The target is a DUF4936 domain-containing protein from Burkholderiales. The site is a largely helical face, where alanines and larger hydrophobic side chains lie among charged ones, together with an adjoining loop.

Target sequence: MQMSQQWFIYYRIRAEDQAEVIQAVRAFQSALCERWPGLMAQVLRRADRQSELLTLMETYEFEPDRVADDPAWSAGGLPRDIEHAALTLAPWLQSARHTEEFVPCV

The binder is a nanobody that starts as: QVQLQESGGGLVQPGGSLRLSCAASGSILSLYAMGWYRQAPGKQREPVAISINEDFMVYAEPVKGRFTISRDNAQNKVYLQMNSLKPEDTAVYYCWLADLSTLANSWGQGTQVTVSS

All structures here are computed, and each outcome is a change in binding that is predicted, not measured. Residues are numbered sequentially along each chain, not by an antibody scheme.

At the start, the binder's CDR2 lies across two helical stretches of the target, around A27 to R35 and D81 to T88. CDR3 meets target H84 and L87, while framework residues reach as far as target P91 and W92. Each design is built on, and compared with, the parent sequence, meaning the best one so far. Swaps are always in the binder.

The first design swaps D55F and F56M in CDR2, and is a far poorer predicted binder. The F56 ring sits among target A31, L32, R35, D81 and A85, whereas methionine holds only L32. Position 55 also loses its backbone hydrogen bond to target R35, so either swap could be responsible.

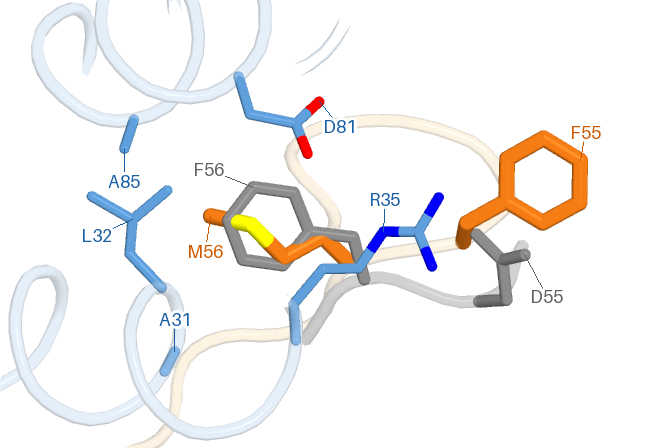
F56M and D55F are shown with old side chains in gray, new ones in orange and target A31, L32, R35, D81 and A85 in blue. Only one of the repeated predictions is pictured each time, with dashes for its possible hydrogen bonds; the text counts only contacts that most of the models share.

L31S, in CDR1, is predicted to bind better. Neither leucine nor serine makes steady contact with the target, so the contacts do not explain the gain. S31 joins the parent sequence.

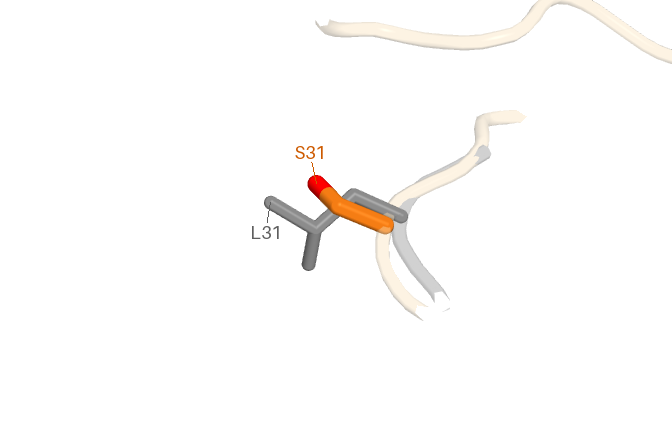
L31S has no target residue close enough to be drawn.

V58I in CDR2 with L103W in CDR3 comes out ahead in the prediction. Isoleucine, one carbon larger, keeps target A27 and F28 and adds A85. Tryptophan extends the leucine's contact with target L87 to A86 and L93. Elsewhere, binder K64 gains a salt bridge to target E34, and binder A98 meets L87. Fuller hydrophobic packing is a plausible reason, and both swaps are kept.

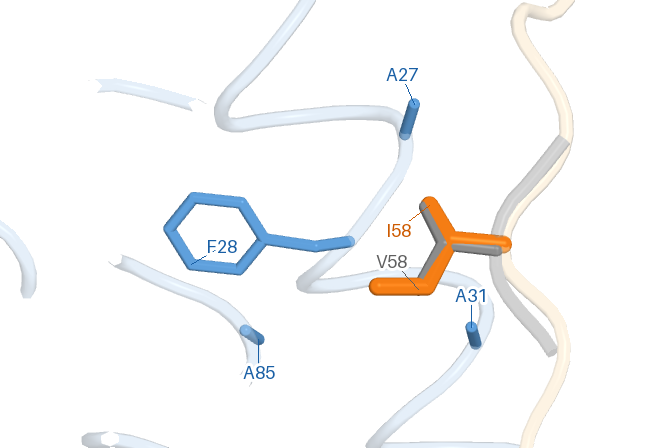
V58I is shown beside target A27, F28, A31 and A85.

With M57Y in CDR2 and A98L in CDR3, the design is expected to be a much weaker binder. Position 57 loses its faint contact with target A31, and position 98 moves from target L87 to H84. The K64 salt bridge goes, as does W103's contact with target A86, suggesting that the added bulk shifts the binder.

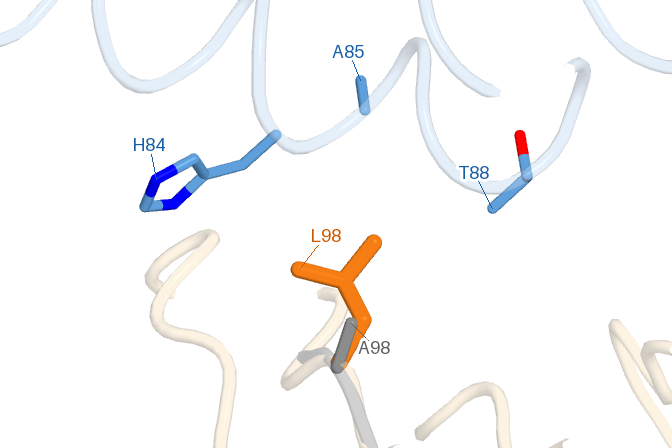
A98L appears near target H84, A85 and T88, with the old binder laid onto the new pose.

I50V and F56L in CDR2, plus D99S in CDR3, come out far behind in the prediction. Valine still rests on target T88, and position 99 still only grazes L87. Leucine at 56, however, lets go of target L32 and A85, which makes it a suspect. Binder D55 also trades its backbone hydrogen bond to target R35 for a salt bridge.

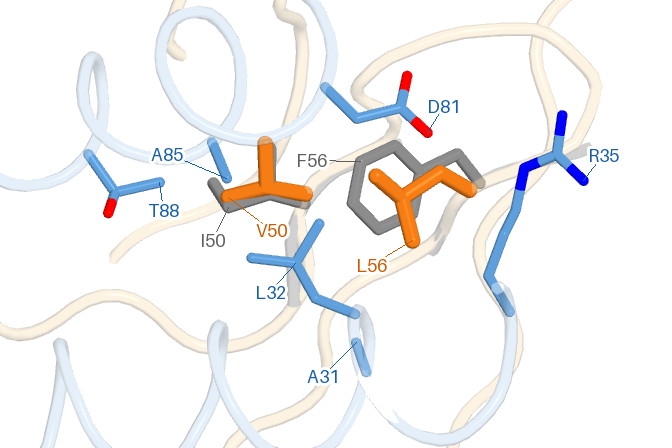
F56L and I50V are shown with target A31, L32, R35, D81, A85 and T88.

Reverting I58V while adding N105R in CDR3 gives a far poorer predicted binder. Valine gives up target A85, and the arginine merely brushes L87 and A90. Other contacts go too, including binder K64's hydrogen bond to target S30. The cost could come from thinner packing at 58, a charge beside nonpolar residues, or both.

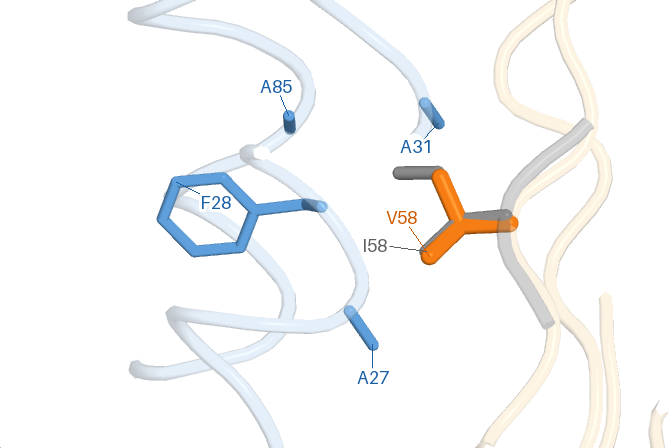
I58V sits beside target A27, F28, A31 and A85.

The design with F56Q and W103R is predicted to bind much worse. It has no reliable modelled pose, so its contacts cannot be read. Both swaps replace well-packed aromatic rings with polar side chains, which probably suit these hydrophobic patches poorly.

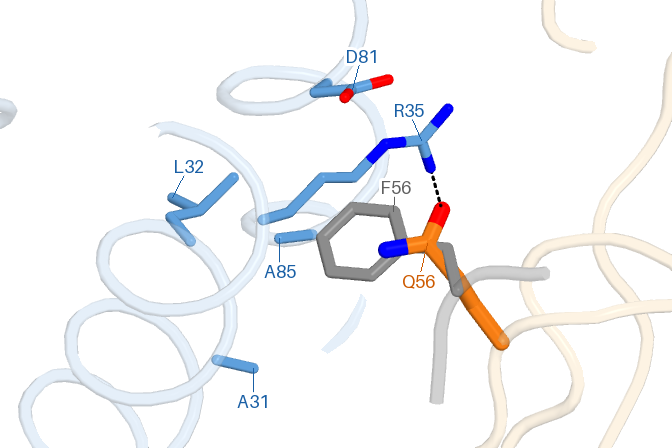
F56Q is drawn with target A31, L32, R35, D81 and A85.

M57L with W103L leaves predicted binding about the same. Position 57 stays at the fringe of target A31. Leucine at 103 keeps target L87 but loses A86 and L93, so the tryptophan's wider reach seems dispensable here. The parent sequence is unchanged.

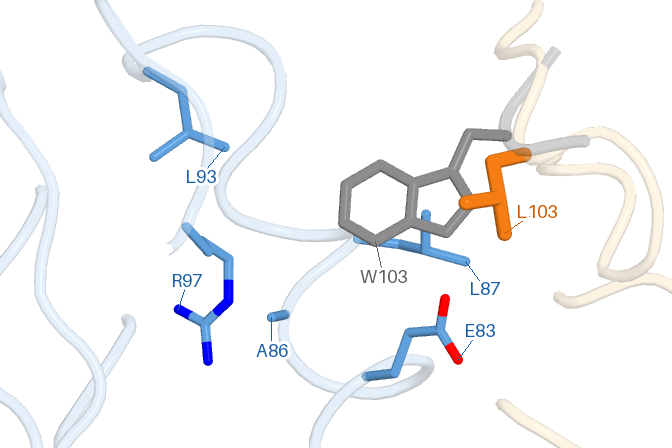
W103L is shown against target E83, A86, L87, L93 and R97.

F56L alone is expected to be a much weaker binder. Leucine retains target A31, L32, R35 and D81 but no longer reaches A85, and binder I52 picking up that contact does not compensate. With the swap isolated, hydrophobicity looks insufficient: this spot between the helices seems to favor the size and flat shape of phenylalanine.

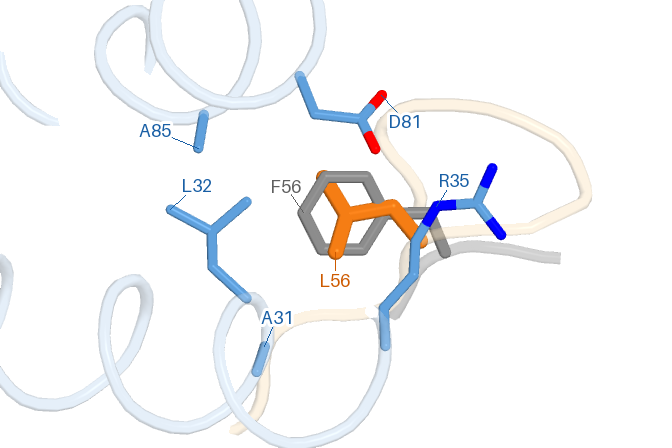
F56L lies among target A31, L32, R35, D81 and A85.

Combining D55E in CDR2 with A98L and L100Y in CDR3 puts the design far behind in the prediction. Glutamate preserves the backbone bond to target R35, L98 touches target L87, and tyrosine spans H84 and L87. Yet binder I58 loses target A27, and binder W103 loses A86. Both designs with A98L have fared badly, which hints at crowding without proving it.

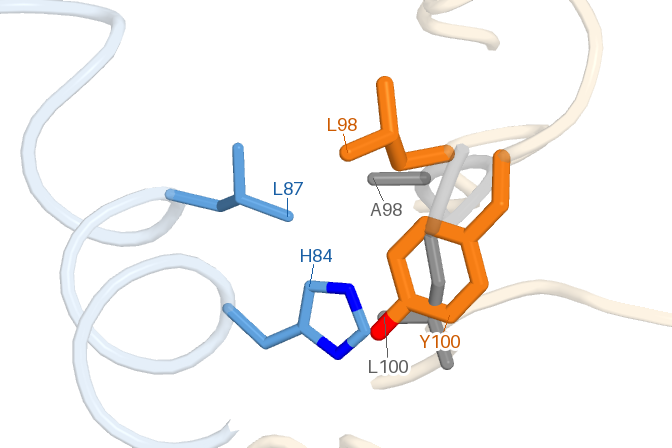
L100Y and A98L are shown beside target H84 and L87.

N53S in CDR2 with W103L comes out about level in the prediction. Serine drops a marginal contact with target R35, which now forms a salt bridge with binder D55, and leucine again holds only target L87. The parent sequence stays, though this second tolerated reversion suggests that V58I was the more useful half of the earlier pair.

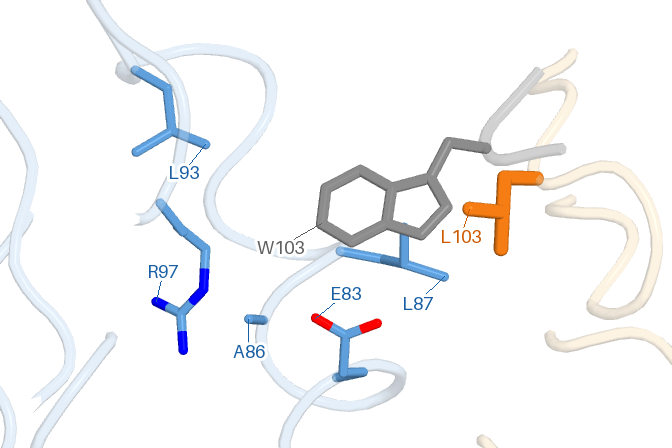
W103L appears with target E83, A86, L87, L93 and R97.

I52Y in CDR2, with W96V and L100N in CDR3, makes a far poorer predicted binder. In the parent sequence, I52 and L100 lean on target H84, and W96 on target L87. The new design cannot be placed with confidence, perhaps because enlarging one side chain, shrinking another and making a third polar disrupts the fit along that helix.

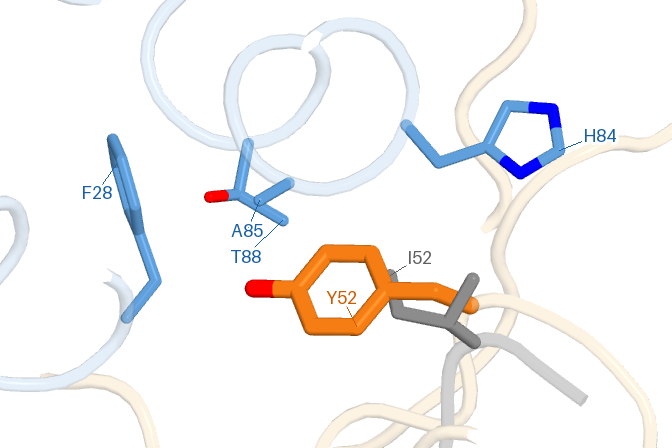
I52Y is drawn near target F28, H84, A85 and T88.

The CDR2 swaps I52L, D55N and Y59T are together predicted to bind much worse. The original residues pack against target H84, bond to R35 and skim A27, respectively. No dependable pose emerges for their replacements, so the cause remains open.

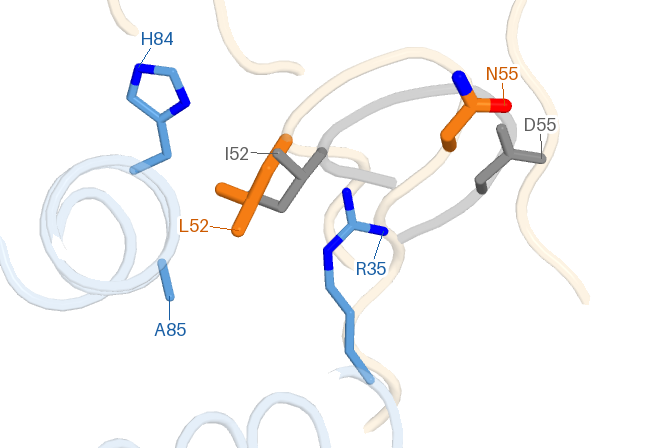
I52L and D55N are shown with target R35, H84 and A85.

D55S, F56L and Y59F, also in CDR2, yield what is expected to be a much weaker binder. Serine touches target R35 without the backbone hydrogen bond, and leucine loses R35 and A85. Position 59 stays peripheral. Given its effect alone, F56L could be enough to explain the drop.

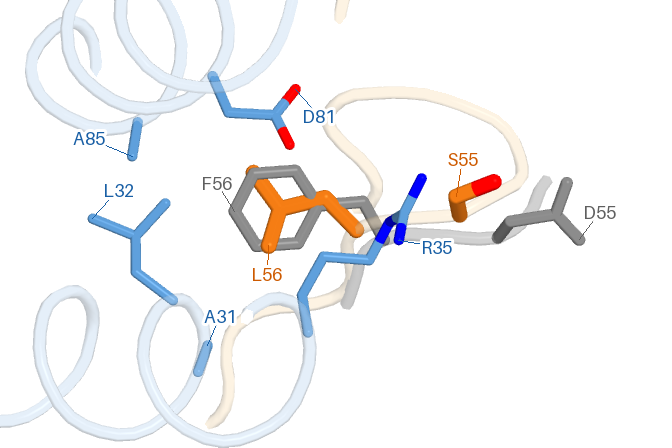
F56L and D55S appear among target A31, L32, R35, D81 and A85.

Three neighboring CDR3 swaps, A98V, D99Y and L100Y, give a better predicted binder. Valine keeps target L87, Y99 hardly meets it, and Y100 covers it along with target H84. Binder W96 gains target T88 and P91, while binder W103 gains R97. The loop seems to settle more fully onto the target, though no single swap can take the credit. All three enter the parent sequence.

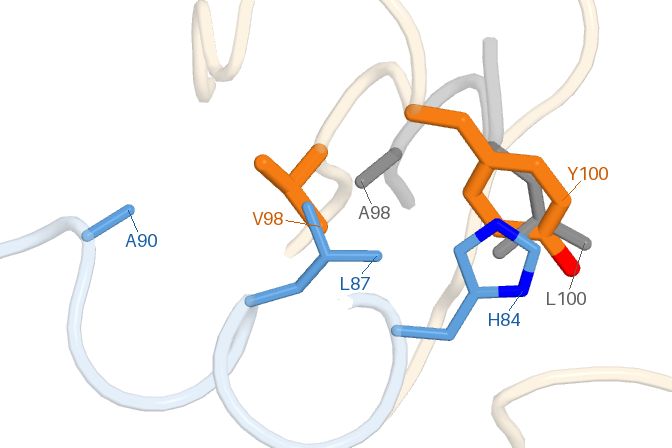
L100Y and A98V are shown against target H84, L87 and A90.

The design with D55A, Y100K and N105F is predicted to bind about as well as the new parent sequence, and is not kept. Alanine preserves the bond to target R35, which uses the binder's backbone and so needs no acidic side chain. Lysine still covers target H84 and L87, presumably with its hydrocarbon stem. Phenylalanine makes firmer contact with target A90 and P91, without a net gain for the design.

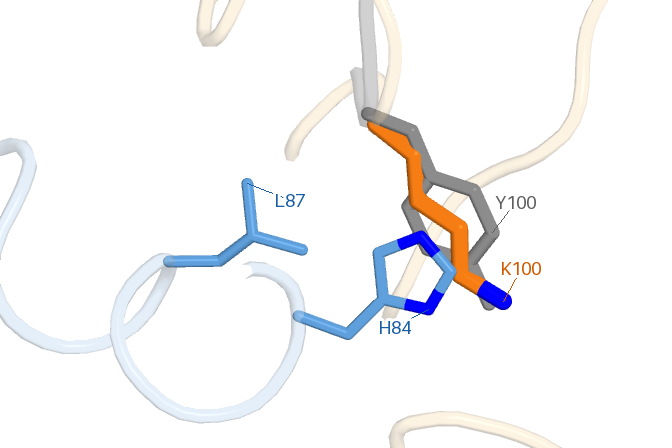
Y100K lies beside target H84 and L87.

F56W and Y59L in CDR2, with W96H in CDR3, come out far behind in the prediction. Tryptophan at 56 keeps the phenylalanine's partners and adds target A31, but the binder's hydrogen bonds to R35 and S30 disappear. Histidine at 96 loses target L87 and T88, retaining P91. An oversized ring at 56 or a smaller, more polar one at 96 could be at fault.

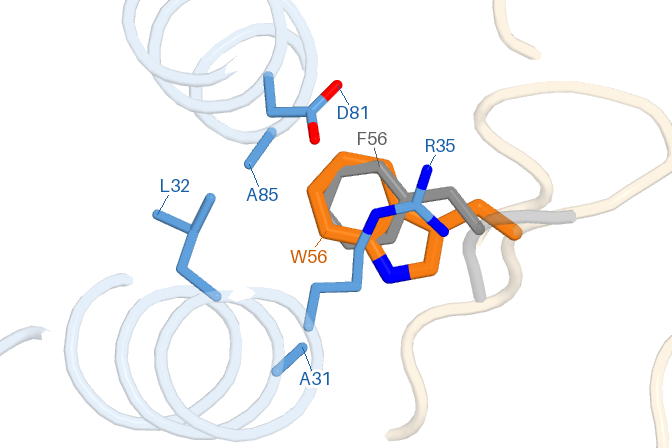
F56W is drawn among target A31, L32, R35, D81 and A85.

V98T in CDR3 makes little difference to predicted binding. Threonine has nearly the shape of valine and likewise rests on target L87, suggesting that a hydroxyl is tolerated if the side chain stays compact. Binder N105 gains a hydrogen bond to the backbone of target A90, while binder W96 loses target T88. The parent sequence keeps valine.

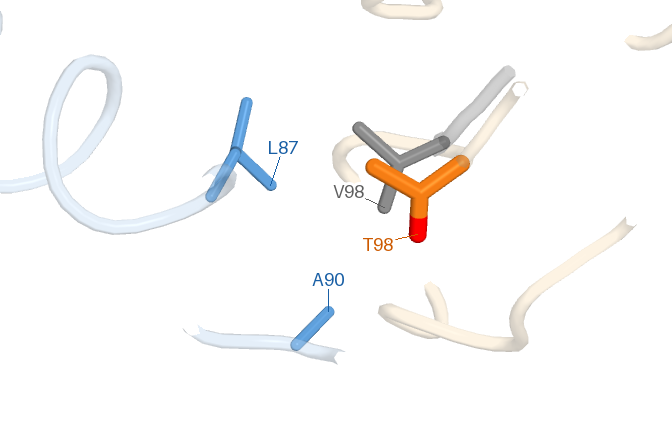
V98T is shown near target L87 and A90.

F56L, made alone on the current parent sequence, is predicted to bind worse. Leucine picks up target A31 but loses R35 and A85, and binder D55's backbone bond to R35 goes too. The penalty is smaller than before, but the revised CDR3 does not erase it.

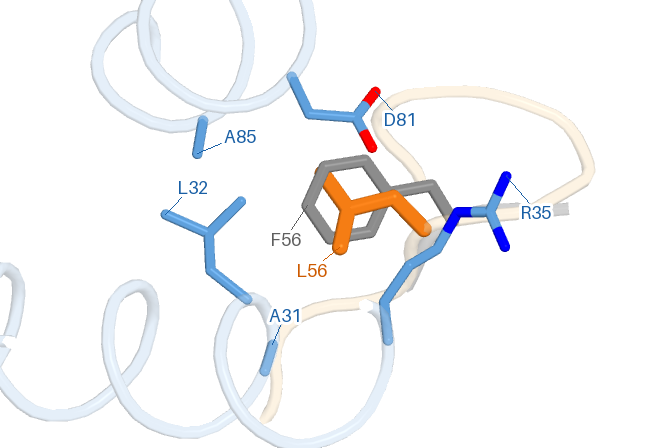
F56L appears with target A31, L32, R35, D81 and A85.

The best design overall carries L31S, V58I, A98V, D99Y, L100Y and L103W. It is a far better predicted binder than the starting nanobody, and its interface is modelled with confidence.

Its sequence is: QVQLQESGGGLVQPGGSLRLSCAASGSILSSYAMGWYRQAPGKQREPVAISINEDFMIYAEPVKGRFTISRDNAQNKVYLQMNSLKPEDTAVYYCWLVYYSTWANSWGQGTQVTVSS

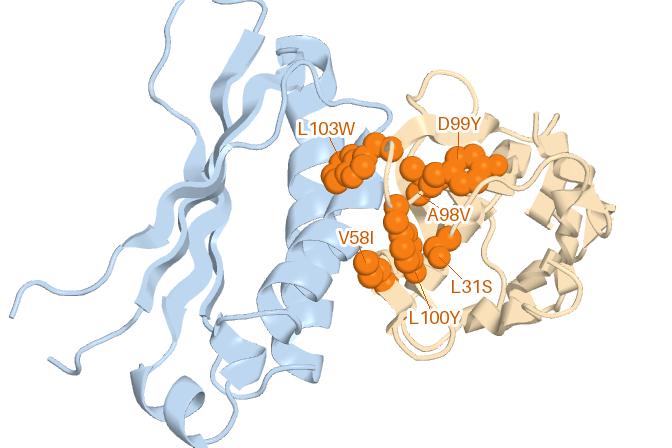
The whole final complex shows the target in pale blue and the binder in pale orange, with side chains that differ from the start as orange spheres.

The predictions favor a binder that lays closely fitted hydrophobic side chains across this target's helices. The clearest preference is phenylalanine at 56, against target L32, R35, D81 and A85. Leucine is poorer there on its own, and designs containing methionine, glutamine or tryptophan all fall far behind, though alongside other swaps. Isoleucine appears preferable to valine at 58, where it reaches target A85 as well as A27 and F28. At 55, the backbone bond to target R35 can survive a change of side chain.

In CDR3, the predictions favor covering target H84, L87 and P91, with tryptophan at 96, a compact valine or threonine at 98, and a long side chain such as tyrosine or lysine at 100. Position 103 accepts tryptophan or leucine. Away from the interface, serine is favored over leucine at 31. Framework Y37, Q44, P47, K64 and W107 also contact the target, but are never varied.

The main thing to avoid is replacing F56. On the less direct evidence of combined swaps, the predictions also discourage leucine at 98, arginine at 105, and disturbing I52, Y59 or W96.